The target was the gammaproteobacterial lipoprotein NlpC.

Target sequence: MNVPLSSSPSFTNVYKEWKGTPYKLGGTTQKGIDCSAFVQVGFADVLNMQLPRTTAEQARKGKWVDIKALKKGDLVFFKTGRRLRHVGIYMGNSEFLHASTSQGVMISNLKNPYWQRTYWQARRITP

Starting nanobody, numbered sequentially along the chain: EVQLVESGGGVVQPGGSLRLSCVASRISFDDYAMAWYRQTPGNQRDWLATIISGYPPDYADSVKGRFTVSRDNAKNTVYLQMNSLRPEDTALYYCRDVLDDYWGQGTLVTVSS

Predicted complex (target, then binder):
């Protein structure tokens, strides 16, 4: 897992370091990373927590959280295809940090119609 | 510390236009995600638009086609061009640095005849 240059544990540093990283299914590096691997990077760097490798495993961790009760650091999950699942890290105010399949590492908003339509669940991972 | 200052609010008739500005002190906008929100009394802040350098802007359905977010990185300024204003657009408008969760003080927009 690539954690080369985090001098302080913040989502700002994770985003700045990884912005522009393209999506690659199964990827784990700054040459290409998938959504669940990027969540692993964020949790390791910012929260000092180890998460499972796959989106499916991550979707079963922690406590279920109602969308109206989301807090920064919660995982948000989406059904983006028949058997495709997607995950990001909630940033507050309807925003989440993720490795987008089309745009790479970026911030998106839950109020965007696509993300509203595909929203599945949220999980709070606590130590 | 980042300071964000919104300006450009005022009173306008329905159908009118305003351009809001948000100036950041102390840092370059190049790497930051900036967003616009608005708030009416007794309600949560509503997301309107997000602009990230290198990515297309994103908009809430309620303002898509009427509002346009843009940025001038040389001036550390983000703009919200608001056209075809309606009475329901009356609110306190905030800009936000999403990653570090900094907010401005807000600028008031009132749309009334």
């Amino acid at each position: 897992m690539n954690v080369p240059l985090s001098s302080s544990p913040s989502f700002t540093n994770v985003y700045k370091e990884w912005k522009g990283t393209p999506y690659k299914l199964g990827g784990t590096t700054q040459k290409g990373i998938d959504c669940s691997a990027f969540v692993q990077v964020g949790f390791a760097d910012v929260l000092n927590m180890q998460l499972p490798r796959t989106t499916a495993e991550q979707a079963r961790k922690g406590k279920w959280v109602d969308i109206k009760a989301l807090k920064k650091g919660d995982l948000v999950f989406f059904k983006t295809g028949r058997r495709l699942r997607h995950v990001g890290i909630y940033m507050g105010n309807s925003e989440f940090l993720h490795a987008s399949t089309s745009q790479g590492v970026m911030i998106s908003n839950l109020k965007n119609p696509y993300w509203q339509r595909t929203y599945w669940q949220a999980r709070r991972i606590t130590p | 510390e980042v300071q964000l200052v919104e300006s450009g609010g005022g009173v306008v008739q329905p159908g009118g236009s305003l351009r809001l500005s948000c100036v950041a002190s102390r840092i370059s906008f190049d790497d930051y995600a900036m967003a616009w929100y608005r708030q009416t009394p007794g309600n949560q802040r509503d997301w309107l638009a997000t602009i990230i350098s290198g990515y297309p802007p994103d908009y809430a359905d309620s303002v898509k086609g009427r509002f346009t977010v843009s940025r001038d990185n040389a001036k550390n300024t983000v703009y919200l061009q608001m056209n075809s204003l309606r009475p329901e657009d009356t609110a306190l408008y905030y800009c936000r640095d999403v990653l570090d969760d900094y907010w401005g003080q807000g600028t008031l927009v009132t749309v009334s005849s």

All structures and effects on binding were predicted by a model rather than measured.

Trial 1 combined the binder mutations Tyr32Ile and Arg96Gly and gave a predicted loss. In the starting design, Tyr32 in CDR1 lay against target Lys16, while Arg96 in CDR3 rested on target Asn93 and formed a salt bridge with Glu95. The model could not place the variant reliably. Glycine leaves no charge to pair with the glutamate, a plausible cause, although the loss of the aromatic ring may also have mattered. The starting design remained the baseline.

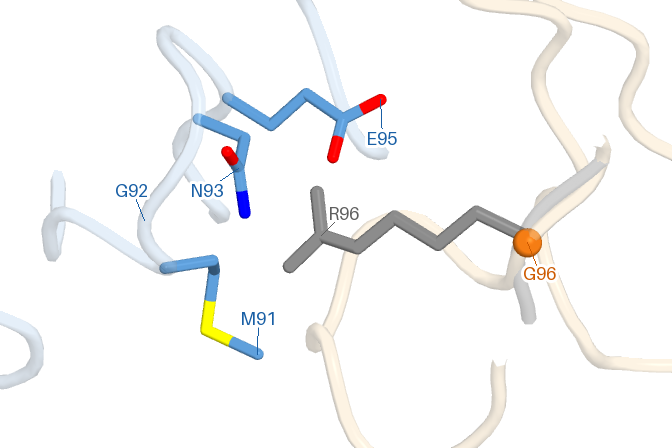
Arg96Gly overlaid on the earlier pose near target Asn93 and Glu95, with the old side chain in gray, the new one in orange and target residues in blue. In every panel, a dashed line is a polar contact in that particular model; the discussion ignores those that don't recur across predictions.

In trial 2, Ala35Arg and Val98Asn were made together, and computed binding went down. Binder Ala35 in CDR1 had only grazed target Glu95, whereas Val98 in CDR3 had sat against both Glu95 and Ile107. No dependable binding mode emerged. Arginine might pair with Glu95 in principle, but it may have been too bulky here, or the polar asparagine may have suited Ile107 poorly. Neither mutation was kept.

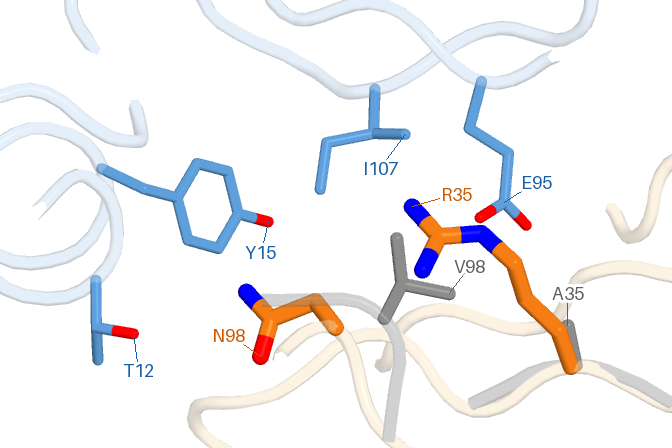
Val98Asn and Ala35Arg superimposed on the earlier pose, with target Thr12, Tyr15, Glu95 and Ile107.

Trial 3 introduced Tyr55Trp and Asp58Gly into CDR2, and the variant ranked lower than the baseline. Binder Tyr55 had contacted target Gln103 and Met106 and hydrogen-bonded to the backbone of Val105, and binder Asp58 had hydrogen-bonded to target Asn112. The new contacts were uncertain. Tryptophan is larger and lacks the hydroxyl, and glycine has no side chain to accept a hydrogen bond, so either could have been responsible.

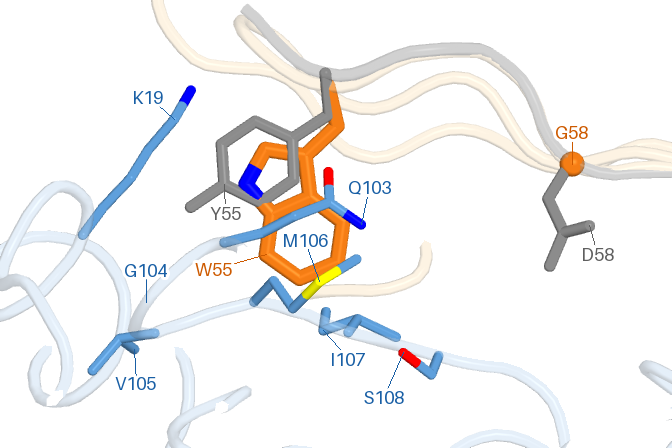
Tyr55Trp and Asp58Gly laid onto the earlier pose, with target Lys19 and the stretch from Gln103 to Ser108.

The CDR3 mutations of trial 4, Val98Thr and Asp101Asn, were predicted to be damaging and were not retained. Binder Val98 had lain against target Glu95 and Ile107, while Asp101 had scarcely reached target Asn93. Threonine keeps the shape of valine but swaps a methyl for a hydroxyl, which may have weakened a nonpolar contact. However, the variant had no trustworthy placement, and the removal of the charge at 101 was not tested separately.

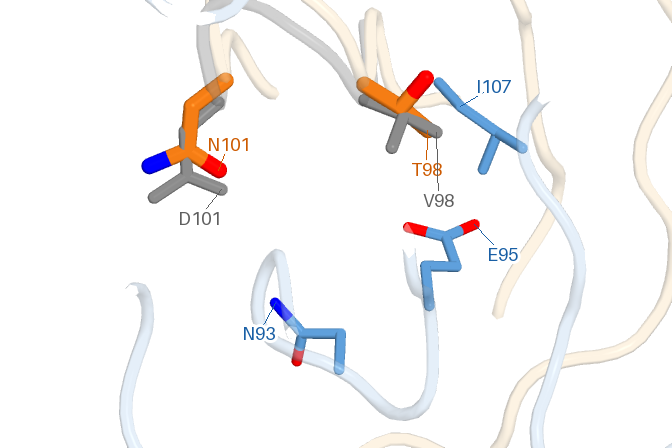
Asp101Asn and Val98Thr overlaid on the earlier pose beside target Asn93, Glu95 and Ile107.

Trial 5 tested Tyr55Phe alone, which left the nanobody less likely to bind, by the model. Phenylalanine retains the ring that had met target Gln103 and Met106, but it has no hydroxyl to offer the backbone of Val105. The model did not settle on a position for this variant, suggesting that the polar contact helped anchor the starting design. The baseline was unchanged.

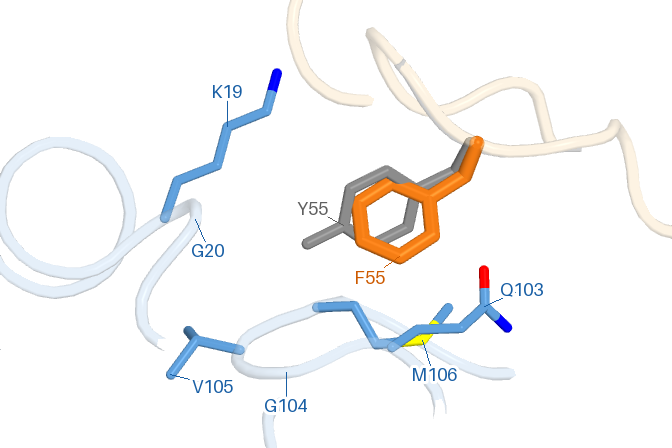
Tyr55Phe superimposed on the earlier pose, among target Lys19, Gly20, Gln103, Val105 and Met106.

Leu99Val, made in CDR3 in trial 6, produced a large predicted gain. The leucine had contacted target Thr12, Tyr15 and Ile107. The valine kept the backbone hydrogen bond to Thr12 and sat against Tyr15 and Lys16, in a helical part of the target. Elsewhere, binder Trp47 gained contact with target Asn112, binder Ser53 hydrogen-bonded to target Lys19, and binder Asp100 formed a salt bridge with target Lys16, while binder Ile52 eased away from target Ile107. The shorter side chain may have let the whole nanobody seat more favorably. This variant became the baseline.

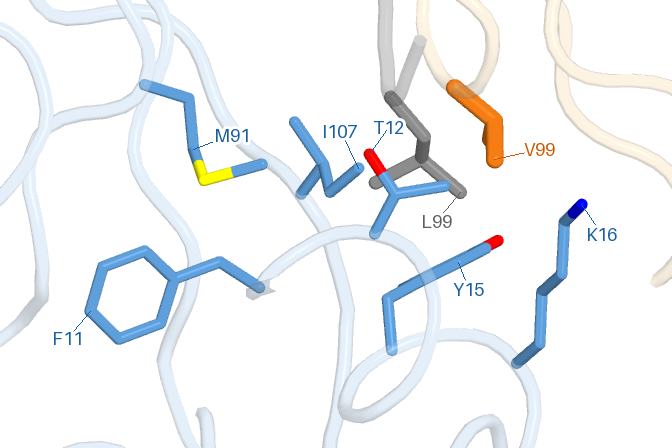
Leu99Val with the surrounding target residues, including Thr12, Tyr15, Lys16 and Ile107.

Trial 7 paired Ile52Val with Tyr55Ala in CDR2, and computed binding fell sharply. In the baseline, binder Ile52 only brushed target Tyr15, Lys19 and Ile107. Binder Tyr55, in contrast, lay against target Lys19, Gln103 and Met106 and hydrogen-bonded to the backbones of Gly20 and Val105. The variant could not be positioned with confidence. Removal of the ring was the likelier cause, though the two mutations were not separated.

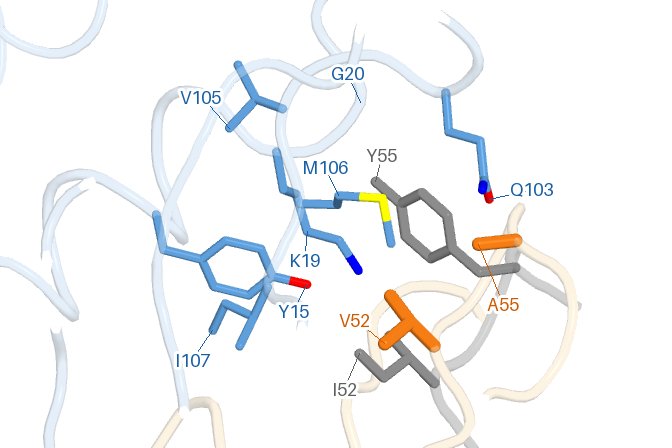
Tyr55Ala and Ile52Val, shown with target Tyr15, Lys19, Gly20, Gln103, Val105, Met106 and Ile107.

In trial 8, Tyr55Phe was combined with Asp100Glu, and the design ranked higher. Binder Phe55 stayed against target Lys19, Gln103 and Met106 but gave up the hydrogen bonds to the target backbone. In CDR3, Glu100 preserved the salt bridge with target Lys16. These contacts did not clearly explain the gain. The longer glutamate may have reached the lysine more comfortably, and the hydroxyl that seemed useful in trial 5 may have become dispensable once Val99 was present. Both mutations were carried into the baseline.

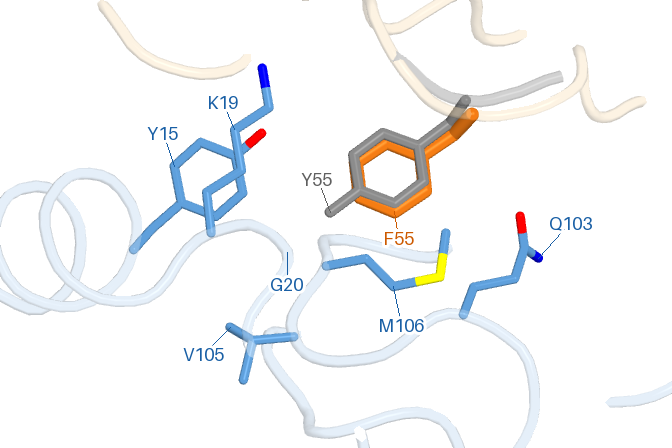
Tyr55Phe beside target Tyr15, Lys19, Gly20, Gln103, Val105 and Met106.

Trial 9 made Asp31Glu and Phe55Val, with a predicted loss as the result. In CDR1, Glu31 kept the salt bridge that the aspartate had made with target Lys19. Binder Val55 still touched target Gln103 and Met106 but no longer reached Lys19, and binder Ser53 lost its hydrogen bonds to that lysine. An aromatic ring at 55 may therefore help hold Lys19 in place, although the longer acid at 31 could also have shifted it. The pair was discarded.

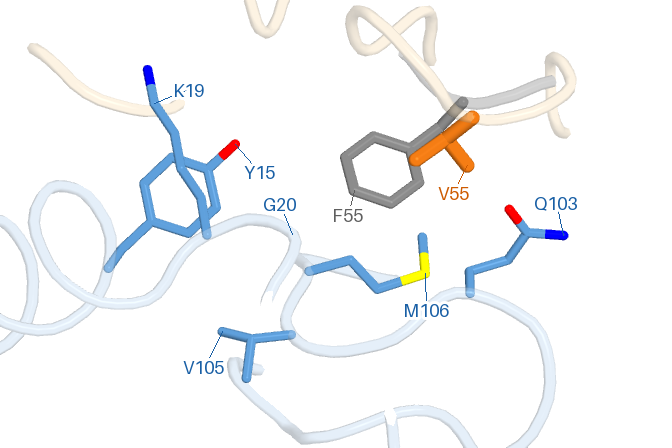
Phe55Val with nearby target residues, including Lys19, Gln103 and Met106.

With Val99Met in trial 10, the design ranked far below the baseline. Binder Val99 had fitted against target Tyr15 and Lys16, and no reliable complex was obtained with methionine. Both residues are hydrophobic, so nonpolar character alone appeared insufficient. Taken with the earlier result for leucine, this suggested that a short, branched side chain suited the helical surface better than a longer one.

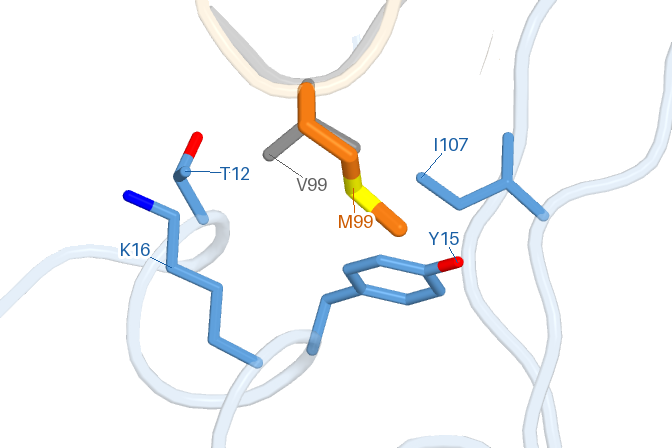
Val99Met laid onto the earlier pose, with target Thr12, Tyr15, Lys16 and Ile107.

The single mutation of trial 11, Asp31Asn, was predicted to be severely damaging. Binder Asp31 had formed a salt bridge with target Lys19, and the model found no convincing arrangement for the variant. Asparagine is nearly the same size as aspartate but is neutral, which pointed to the negative charge as the useful feature of this CDR1 position. Asp31 was retained.

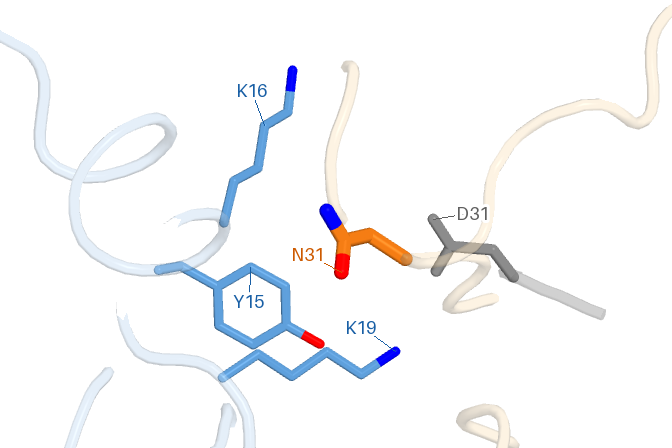
Asp31Asn overlaid on the earlier pose near target Tyr15, Lys16 and Lys19.

Trial 12 introduced Val98Phe, and by the model the variant was far less likely to bind. Binder Val98 had rested on Glu95 and Ile107, both in target strands. Contacts for the phenylalanine could not be assigned reliably, but its ring was probably too large for the space that valine occupied. The baseline stayed as it was.

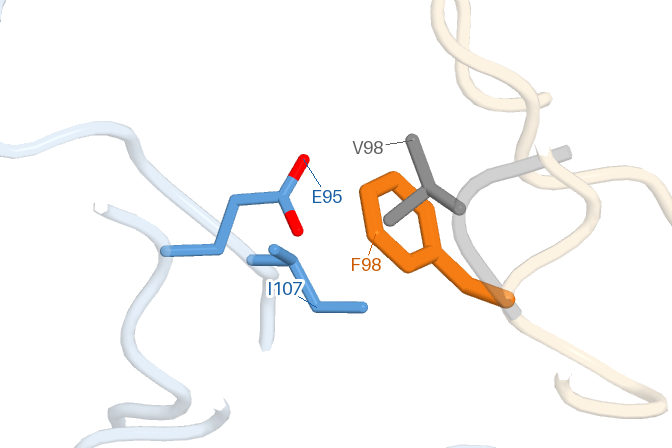
Val98Phe next to target Glu95 and Ile107.

In trial 13, Pro56Leu accompanied Val98Phe, and the outcome was a large predicted loss. Pro56 in CDR2 had leaned on target Gln103, and binder Val98 on target Glu95 and Ile107. The placement was again uncertain. Because Val98Phe had been strongly unfavorable alone, this trial showed only that the leucine did not rescue it. Neither mutation was adopted.

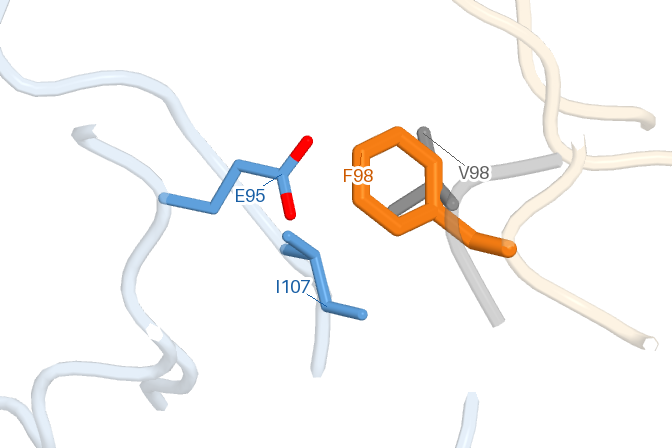
Val98Phe superimposed on the earlier pose, with target Glu95 and Ile107.

Trial 14 combined Pro56Gly and Tyr59Thr in CDR2, and computed binding went down steeply from the baseline. Binder Gly56 made no consistent contact where proline had met target Gln103, and the neighboring Phe55 lost its contact with target Lys19. Binder Tyr59 had only skimmed target Asn112 and Pro113, and threonine kept a marginal contact with the latter. Exchanging rigid proline for flexible glycine may have loosened the loop that presents Phe55, though a contribution from Tyr59Thr could not be excluded.

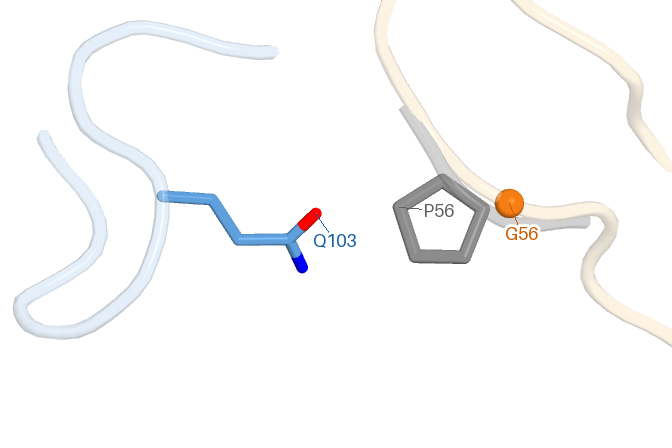
Pro56Gly shown with target Gln103.

Asp101Glu, in trial 15, was predicted to be tolerated, ranking about level with the baseline. The CDR3 aspartate had made only slight contact with target Asn93, whereas the glutamate hydrogen-bonded to target Thr12 and formed a salt bridge with Lys72. The added contacts brought no clear advantage, perhaps because polar pairs at the edge of an interface compete with water. The mutation was not carried forward.

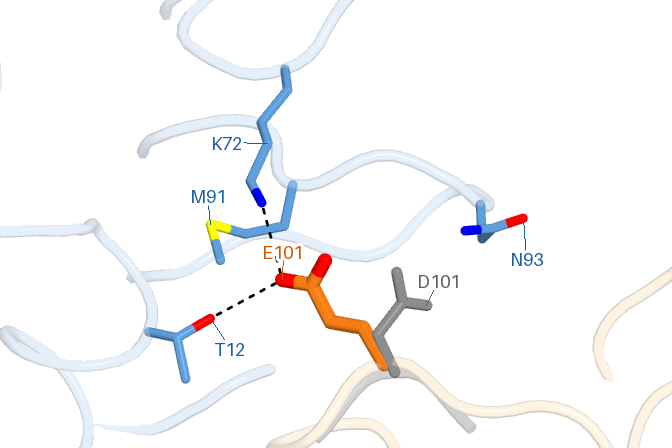
Asp101Glu among target Thr12, Lys72, Met91 and Asn93.

Trial 16 tested Asp58Ser, and the variant ranked far lower. Asp58 in CDR2 had both lain against target Asn112 and hydrogen-bonded to it, and the serine variant could not be placed with any certainty. Serine can form hydrogen bonds, but it is shorter and uncharged, so the reach or charge of the carboxylate was probably needed. The baseline kept Asp58.

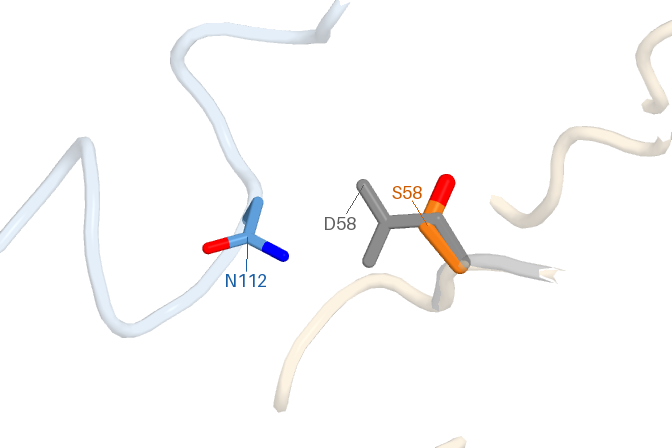
Asp58Ser laid onto the earlier pose beside target Asn112.

The best design overall was that of trial 8, which carried Tyr55Phe, Leu99Val and Asp100Glu. It ranked far higher than the starting nanobody, and its interface was predicted with moderate confidence.

Final sequence: EVQLVESGGGVVQPGGSLRLSCVASRISFDDYAMAWYRQTPGNQRDWLATIISGFPPDYADSVKGRFTVSRDNAKNTVYLQMNSLRPEDTALYYCRDVVEDYWGQGTLVTVSS

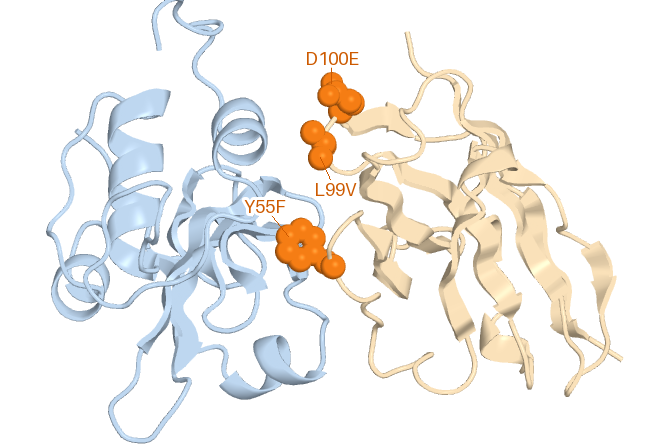
The whole final complex, with the target in pale blue, the binder in pale orange and the side chains changed by Tyr55Phe, Leu99Val and Asp100Glu as orange spheres.

Against this target, the predictions favored compact hydrophobic side chains in CDR3: valine at 98 against target Glu95 and Ile107, and valine at 99 against target Tyr15 and Lys16. They also favored acidic binder residues at 31 for target Lys19, at 100 for target Lys16 and at 58 for target Asn112. In CDR2, the preferred arrangement had a six-membered aromatic ring at 55 against target Lys19, Gln103 and Met106, with proline beside it and Ser53 bonded to Lys19. Phenylalanine served at 55 in the presence of Val99 and Glu100, but not in the starting design. Binder Arg96 and Tyr37 engaged target Asn93 and Glu95, binder Trp47 covered target Asn109, Lys111 and Asn112, and binder Asp61 met target Pro113, although the framework positions 37, 47 and 61 were never varied.

The changes that the predictions most clearly disfavored were larger side chains at 98 or 99 and loss of the carboxylate at 31 or 58. On the weaker evidence of paired mutations, they also argued against polar residues at 98, small residues or tryptophan at 55, and glycine at 56 or 96.